Biochemist: Which surface of the target does the binder cover?

Structural biologist: An arginine-rich helix and the neighbouring β-sheet of the ribonuclease P protein component from a Bdellovibrionales bacterium. The minibinder meets them with two helices and a strand. All structures and binding effects here are computed, not measured.

Biochemist: These are the starting sequences.

Target: MAHGNQSSGSRRDESLGPQRRIKRRQDFLRIQQGGRKARSRHLLLAMALPREAEQAESRLGITVTRKIDKRAARRNTFKRRIREHYRRLRSRLQQPTDIVVIALAGATELGFEELGRELKGVLRKAKLL

Binder: MEKKLSKKELERVFDKFYEEFKEYAKKNGLDPEEEPEEMEFFFSAALIAVQYGFDDFEIDIFD

Co-folded model of the target and the binder:
């Protein structure tokens, strides 16, 4: 007893469907209402809305755009240094929170210890330390 | 309370950075149409970055 089924795939709708688009917009609008920020001179910390208790751990995101520094090697060094400092601080955070560290002007010029001090400072300002 | 953007401004931010979100998702092996939590994460930062004048945006994730 065979069935030859196949999708009618002669043309796909490449635009977002109404249901998917509405969900994404609702998710997007929720983010705008709940996000928090904290700032130091060279760093901007963006925090996602605290999720329910099932959030098991914090994620760290890092952004440093070409507007901040055109050289990829310098941007990569910044990201590596933020990761290293965060790894040391991670167990001391007050609660699991997804965060993104956003480099501001001059951030890639900071030395390793200076960057670590600014990262701690902005985390304390955000009440995460 | 944070200052809120108008609906039109939010739609412009969404349209402006959705292509960058798709690149972020692809870079991390994710389907951008199946990842509402990843979209929430990405756009949390993007909305704040827009307030600071950024024209493009990408995030590298570290666990």
């Amino acid at each position: 007893m065979a069935h030859g089924n196949q999708s009618s795939g002669s043309r796909r709708d490449e635009s977002l469907g109404p249901q998917r688009r509405i969900k994404r917009r609702q998710d997007f609008l929720r983010i705008q209402q709940g996000g928090r920020k904290a700032r130091s001179r060279h760093l901007l910390l963006a925090m996602a809305l605290p999720r329910e208790a099932e959030q098991a751990e914090s994620r760290l995101g890092i952004t440093v755009t070409r507007k901040i520094d055109k050289r990829a090697a310098r941007r990569n060094t910044f990201k590596r240094r933020i990761r290293e400092h965060y790894r040391r601080l991670r167990s001391r955070l007050q609660q699991p929170t997804d965060i993104v560290v956003i480099a501001l002007a001059g951030a890639t010029e900071l030395g390793f210890e200076e960057l670590g001090r600014e990262l701690k400072g902005v985390l304390r300002k955000a009440k995460l330390l | 309370m944070e200052k809120k953007l108008s609906k039109k401004e939010l739609e412009r931010v969404f349209d402006k950075f959705y292509e960058e979100f798709k690149e972020y998702a692809k870079k991390n092996g994710l389907d951008p149409e199946e990842e509402p939590e990843e979209m929430e994460f990405f756009f949390s930062a993007a909305l704040i970055a827009v307030q600071y004048g950024f024209d493009d945006f990408e995030i590298d994730i570290f666990d």

Edits are always to the binder, and the best design so far is the reference. What do F41L, Q51R and Y52L do together?

Structural biologist: Predicted affinity decreases sharply. In the reference, binder helix 2 rests F41 on target R59, D98 and V100, while Q51 and Y52 meet target K37. The mutant has no reliable pose, so the cause is unclear.

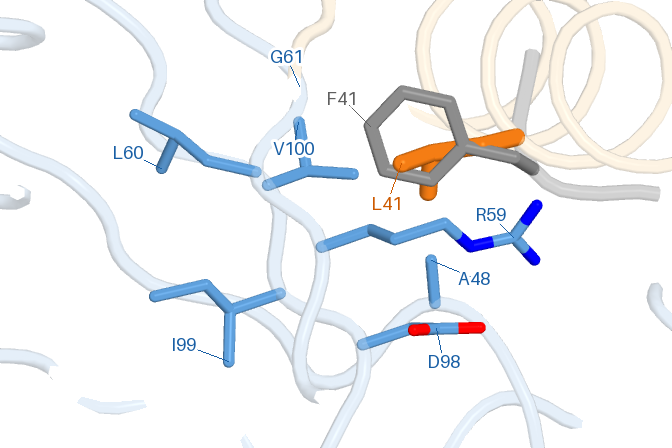
F41L near target R59, D98 and V100, with the old side chain gray, the new one orange and target residues blue. Dashes in these pictures mark polar contacts in a single prediction; the description keeps to bonds found in a majority of the models.

Biochemist: And E40W, in the same helix?

Structural biologist: Predicted affinity is lower. The glutamate pairs with target R30 and touches I31. Tryptophan cannot form that salt bridge, a plausible cost, though its placement is uncertain.

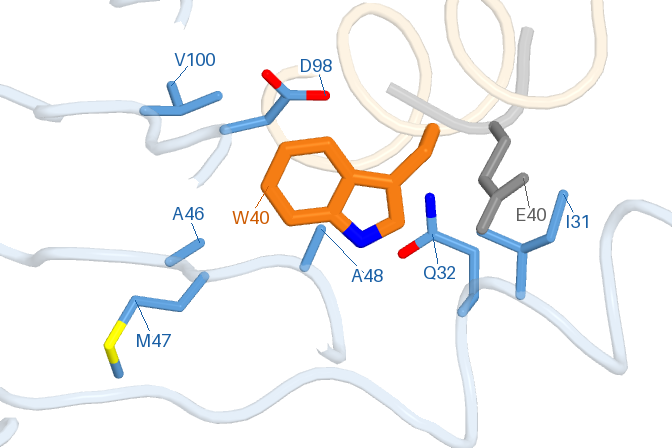
E40W near target I31 and A48.

Biochemist: What about E37K, I59T and I61V?

Structural biologist: Predicted affinity decreases greatly, and no dependable pose emerges. Binder E37 ordinarily pairs with target R51. In the binder's strand, I59 lies against target G61 and V100, while I61 hardly makes contact. These edits' effects cannot be separated here.

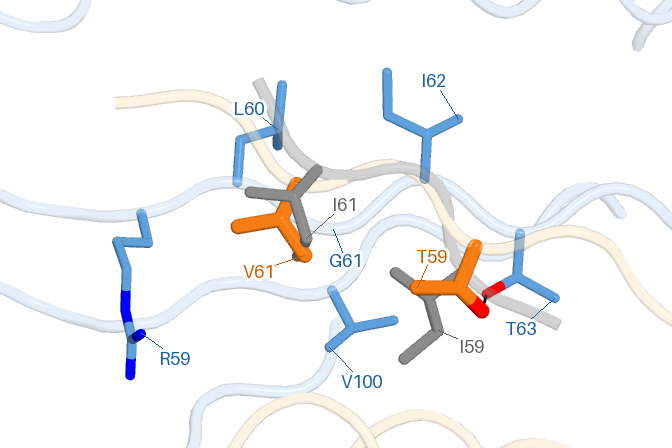
I59T and I61V near target L60, G61 and V100.

Biochemist: E38K, S44N and L47M, all in helix 2?

Structural biologist: They give lower predicted affinity. Binder N44 gains packing on target I31 and A48, and M47 adds target Q32 to its F28 contact. But K38 forfeits the salt bridge to target R59, perhaps outweighing those gains.

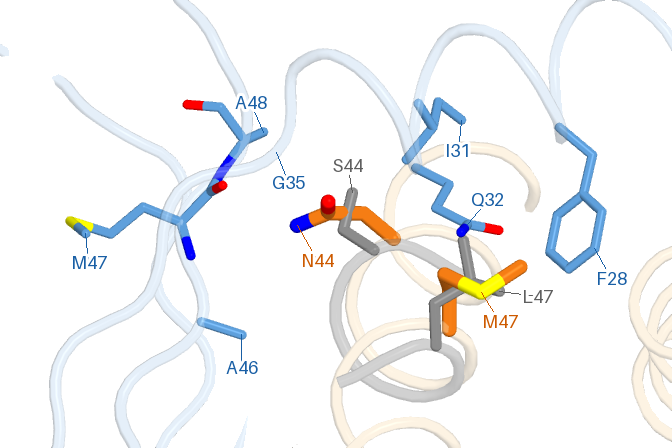
S44N and L47M near target F28, I31, Q32 and A48.

Biochemist: How does L10I fare with E40Y?

Structural biologist: Predicted affinity decreases. In helix 1, binder I10 keeps target F28 but loses L29 and Q32. The tyrosine packs on target R30, I31 and A48 and hydrogen-bonds to the G34 backbone, but gives up the salt bridge. Either edit could be responsible.

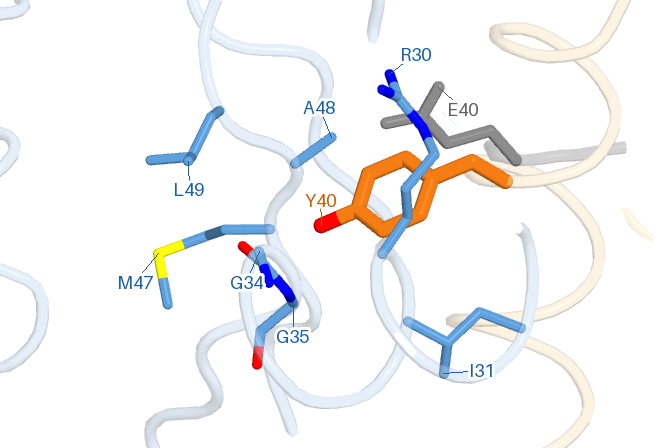
E40Y near target R30, I31 and G34.

Biochemist: A45Y with F57W?

Structural biologist: Predicted affinity is far lower. Binder A45 sits against target V100, and the strand's F57 against target T63. Larger side chains may crowd the sheet, but the mutant's pose is too uncertain to tell.

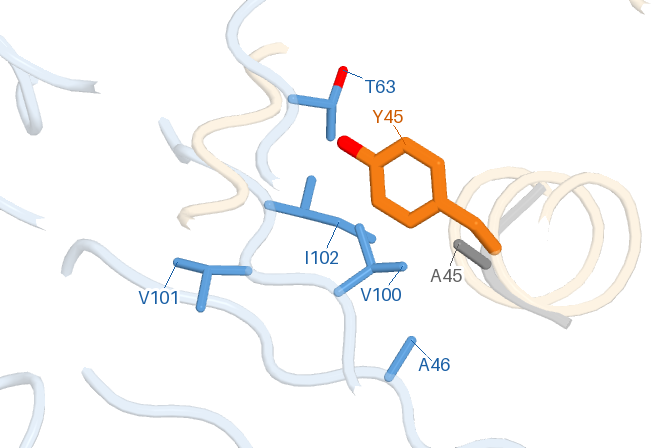
A45Y, overlaid on the reference pose, near target V100 and I102.

Biochemist: F43L on its own?

Structural biologist: Predicted affinity increases, making this the reference. Leucine keeps helix 2's contact with target F28. Binder F41 gains target L60 and G61, although I48 and Y52 lose some packing. The smaller side chain may let the helix settle differently.

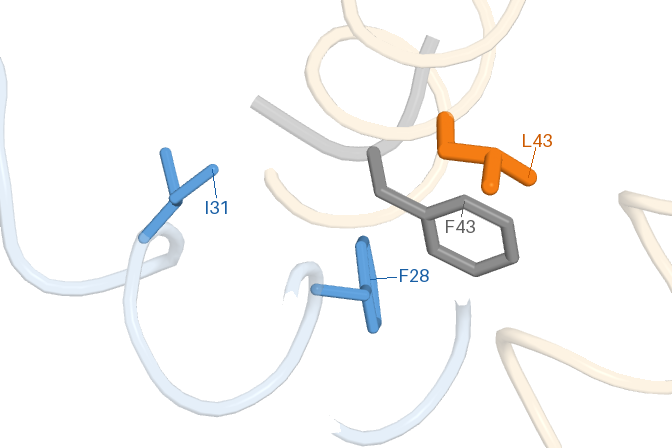
F43L near target F28 and I31.

Biochemist: What happens with F41D?

Structural biologist: There is a large decrease in predicted affinity, with no trustworthy pose. The phenylalanine covers a sheet patch including target L60, G61, D98 and V100. Aspartate would probably bury a charge there, beside another acid.

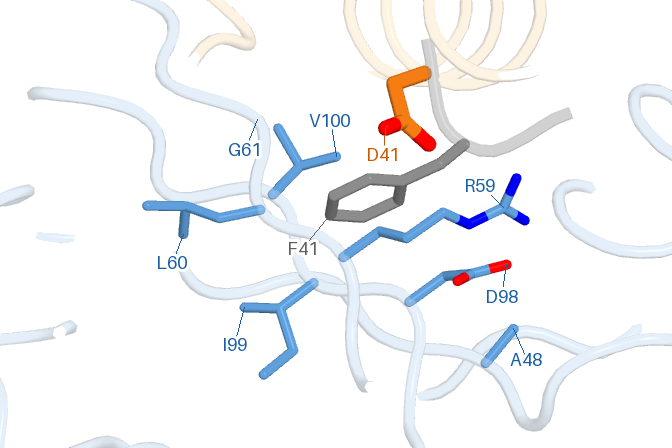
F41D near target L60, G61, D98 and V100.

Biochemist: F14Y together with A45G?

Structural biologist: Predicted affinity is much lower. In helix 1, binder Y14 keeps target R24 and F28 but loses R25. Glycine gives up the packing on target V100 and may also loosen helix 2.

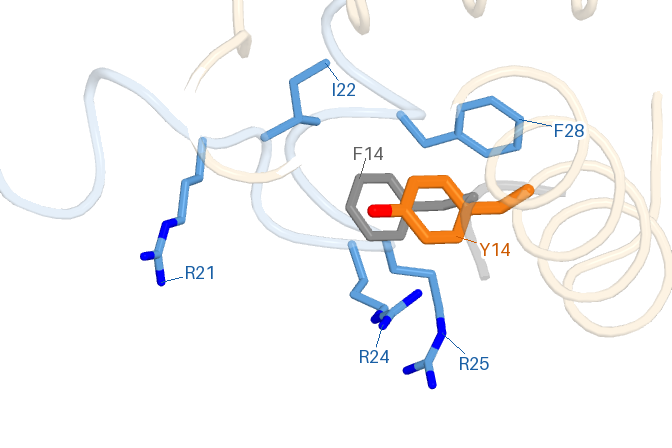
F14Y near target R24, R25 and F28.

Biochemist: And E40R?

Structural biologist: Predicted affinity decreases steeply. Both side chains touch target I31, so direct contacts explain little. A positive charge may suit this basic neighbourhood poorly, and losing the acid is common to all three replacements here.

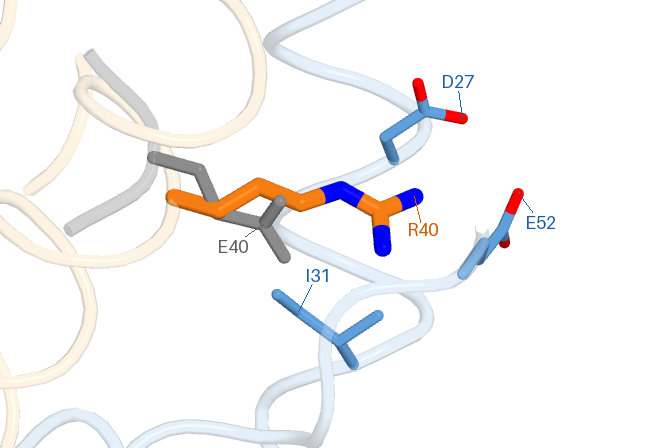
E40R near target D27, I31 and E52.

Biochemist: What does F14Y do alone?

Structural biologist: It leaves predicted affinity far lower. The ring again loses target R25, and binder Y18 loses its hydrogen bond to target R24. In this setting, the added hydroxyl seems to disturb helix 1's fit.

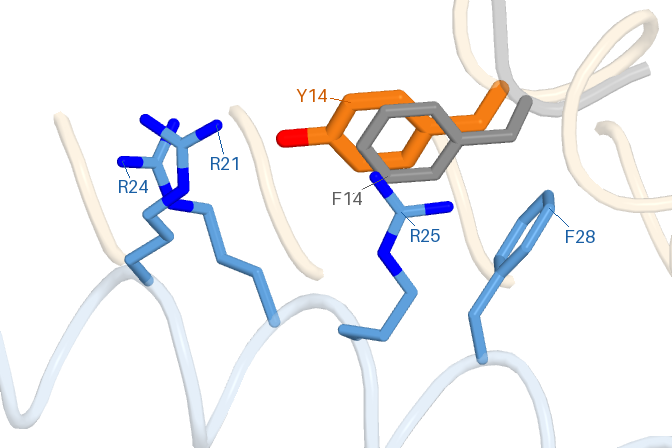
F14Y near target R21, R24, R25 and F28.

Biochemist: E37K, F54E and I59T?

Structural biologist: Predicted affinity decreases markedly, and the pose is unresolved. In the reference, binder E37 pairs with target R51, loop residue F54 packs on target T65 and I102, and I59 only grazes the sheet. Charging that hydrophobic loop contact is one possible cost.

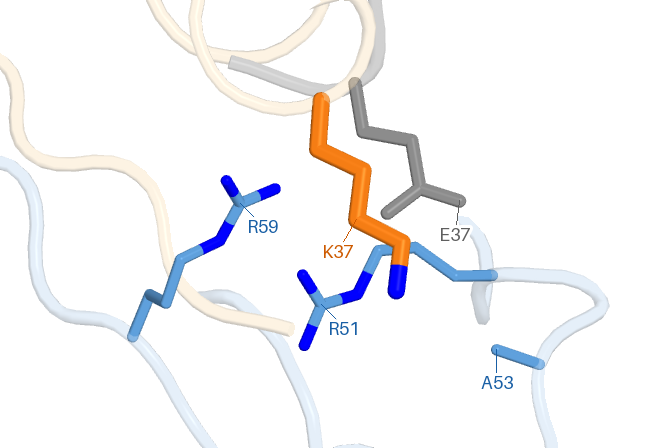
E37K, overlaid on the reference pose, near target R51 and R59.

Biochemist: How about E11S, F14Y and F41L?

Structural biologist: Predicted affinity is higher, and all three carry forward. Binder S11 hydrogen-bonds to target R25 where glutamate packed against it. Y14 now lies on target R25, F28 and L29, while L41 covers a smaller sheet patch at target R59, L60 and D98. Since F14Y alone is unfavorable, its effect apparently depends on the accompanying edits.

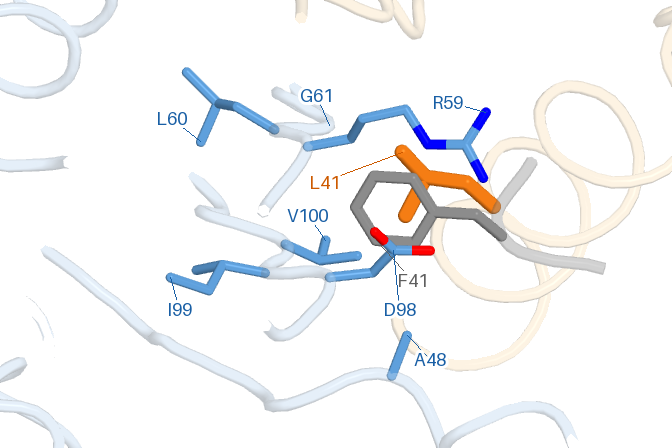
F41L near target R59, L60 and D98.

Biochemist: E37K with I61V?

Structural biologist: Predicted affinity increases, so this mutant becomes the reference. Binder K37 trades salt bridges with target R51 and R59 for one with target E52, and hydrogen-bonds to the R59 backbone. V61 remains marginal. The new pairing may help, though neither edit is isolated. Both earlier E37K mutants carried I59T, which may have been their problem.

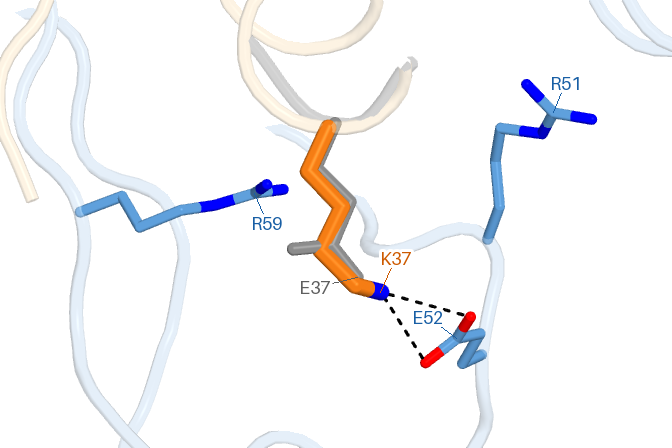
E37K near target R51, E52 and R59.

Biochemist: K7L and F62W?

Structural biologist: With these, predicted affinity is lower. Binder L7, in helix 1, loses the lysine's contact with target L29. W62 preserves the strand's packing on target L60, I62 and R83. Nearby binder K4 and L5 release target Q33, suggesting a loosened N-terminus.

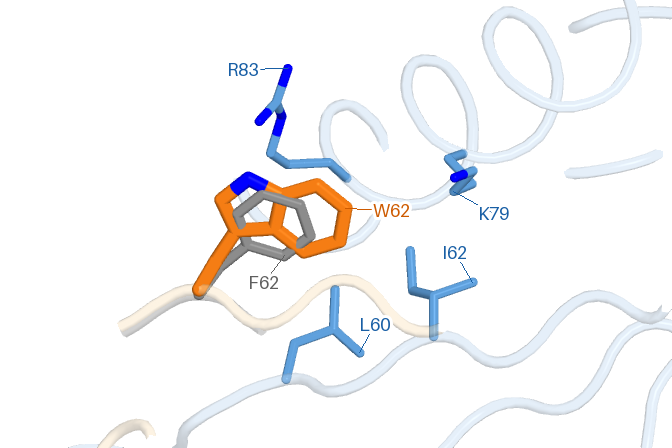
F62W near target L60, I62 and R83.

Biochemist: L5N with L47F?

Structural biologist: Predicted affinity decreases substantially. Binder N5, in the N-terminal loop, loses a backbone hydrogen bond to target Q33. F47 moves off target F28 and I31 onto Q32, and binder L10 loses F28 and I31 too. That hydrophobic cluster appears disrupted.

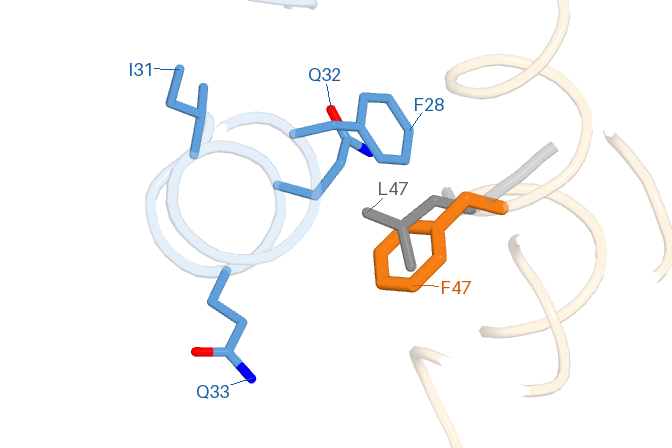
L47F near target F28, I31 and Q32.

Biochemist: What of K3Y, Y14V and E58Y?

Structural biologist: Predicted affinity is much lower, without a credible pose. Binder K3 scarcely reaches the target, but Y14 covers target R25 and F28, and the strand's E58 pairs with target R75 and K79. Losing either the ring or the acid could matter.

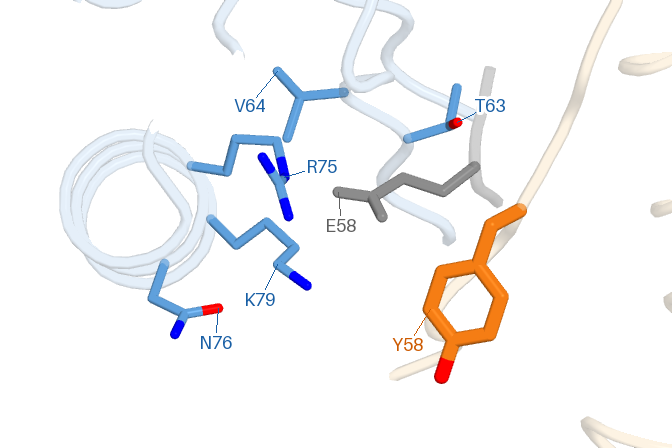
E58Y near target V64, R75 and K79.

Biochemist: And E58A?

Structural biologist: This causes a large decrease in predicted affinity, with the pose in doubt. Alanine could still pair its backbone with target V64 but, like tyrosine, cannot form the salt bridges to target R75 and K79. The charge probably matters.

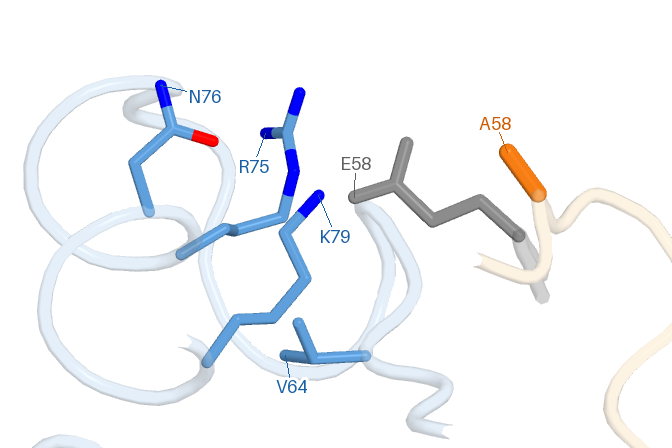
E58A near target V64, R75 and K79.

Biochemist: E33D with P36W?

Structural biologist: Predicted affinity is far lower. In the binder's loop, D33 switches the salt bridge from target R21 to R24, and W36, opening helix 2, packs on R24, which proline only brushes. Binder L10 loses target F28 and I31, so these changes may displace helix 1.

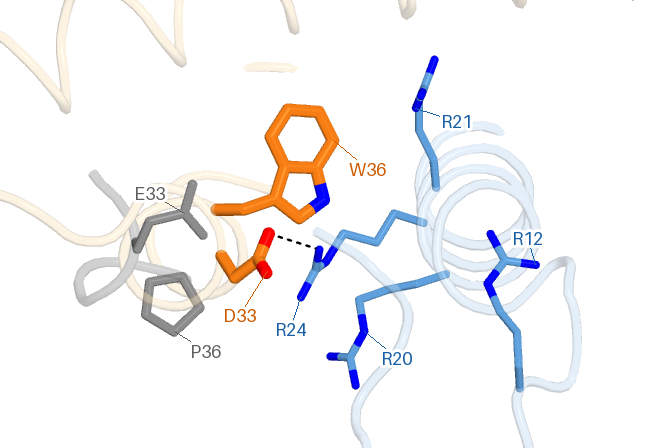
E33D and P36W near target R21 and R24.

Biochemist: Which design is best overall?

Structural biologist: The one carrying E11S, F14Y, E37K, F41L, F43L and I61V. Its predicted affinity is far higher than the starting design's, and its interface is modelled with confidence.

Final binder: MEKKLSKKELSRVYDKFYEEFKEYAKKNGLDPEEEPKEMELFLSAALIAVQYGFDDFEIDVFD

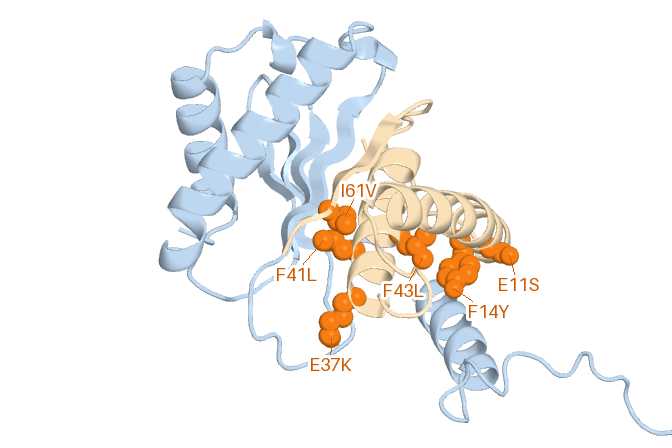
The final complex, with the target pale blue, the binder pale orange and changed side chains as orange spheres.

Biochemist: So what does this target want from a binder?

Structural biologist: The predictions favor hydrophobic packing flanked by matched charges. Around target F28, they favor leucines at binder positions 10, 43 and 47, plus a ring at 14, with tyrosine succeeding only alongside E11S and F41L. Against the sheet, they favor nonpolar side chains at binder 41, 48, 54 and 59, and alanine at 45.

The binder's strand pairs backbone to backbone with the target's, placing binder E58 and D60 against target R75 and K79. Glutamate is also preferred at binder 40, while lysine at 37 can reach target E52.

The clearest things to avoid are aspartate at binder 41 and removing the acid at 40 or 58. Added bulk at binder 36, 45 or 47 also looks unfavorable, though those edits only appear in combinations.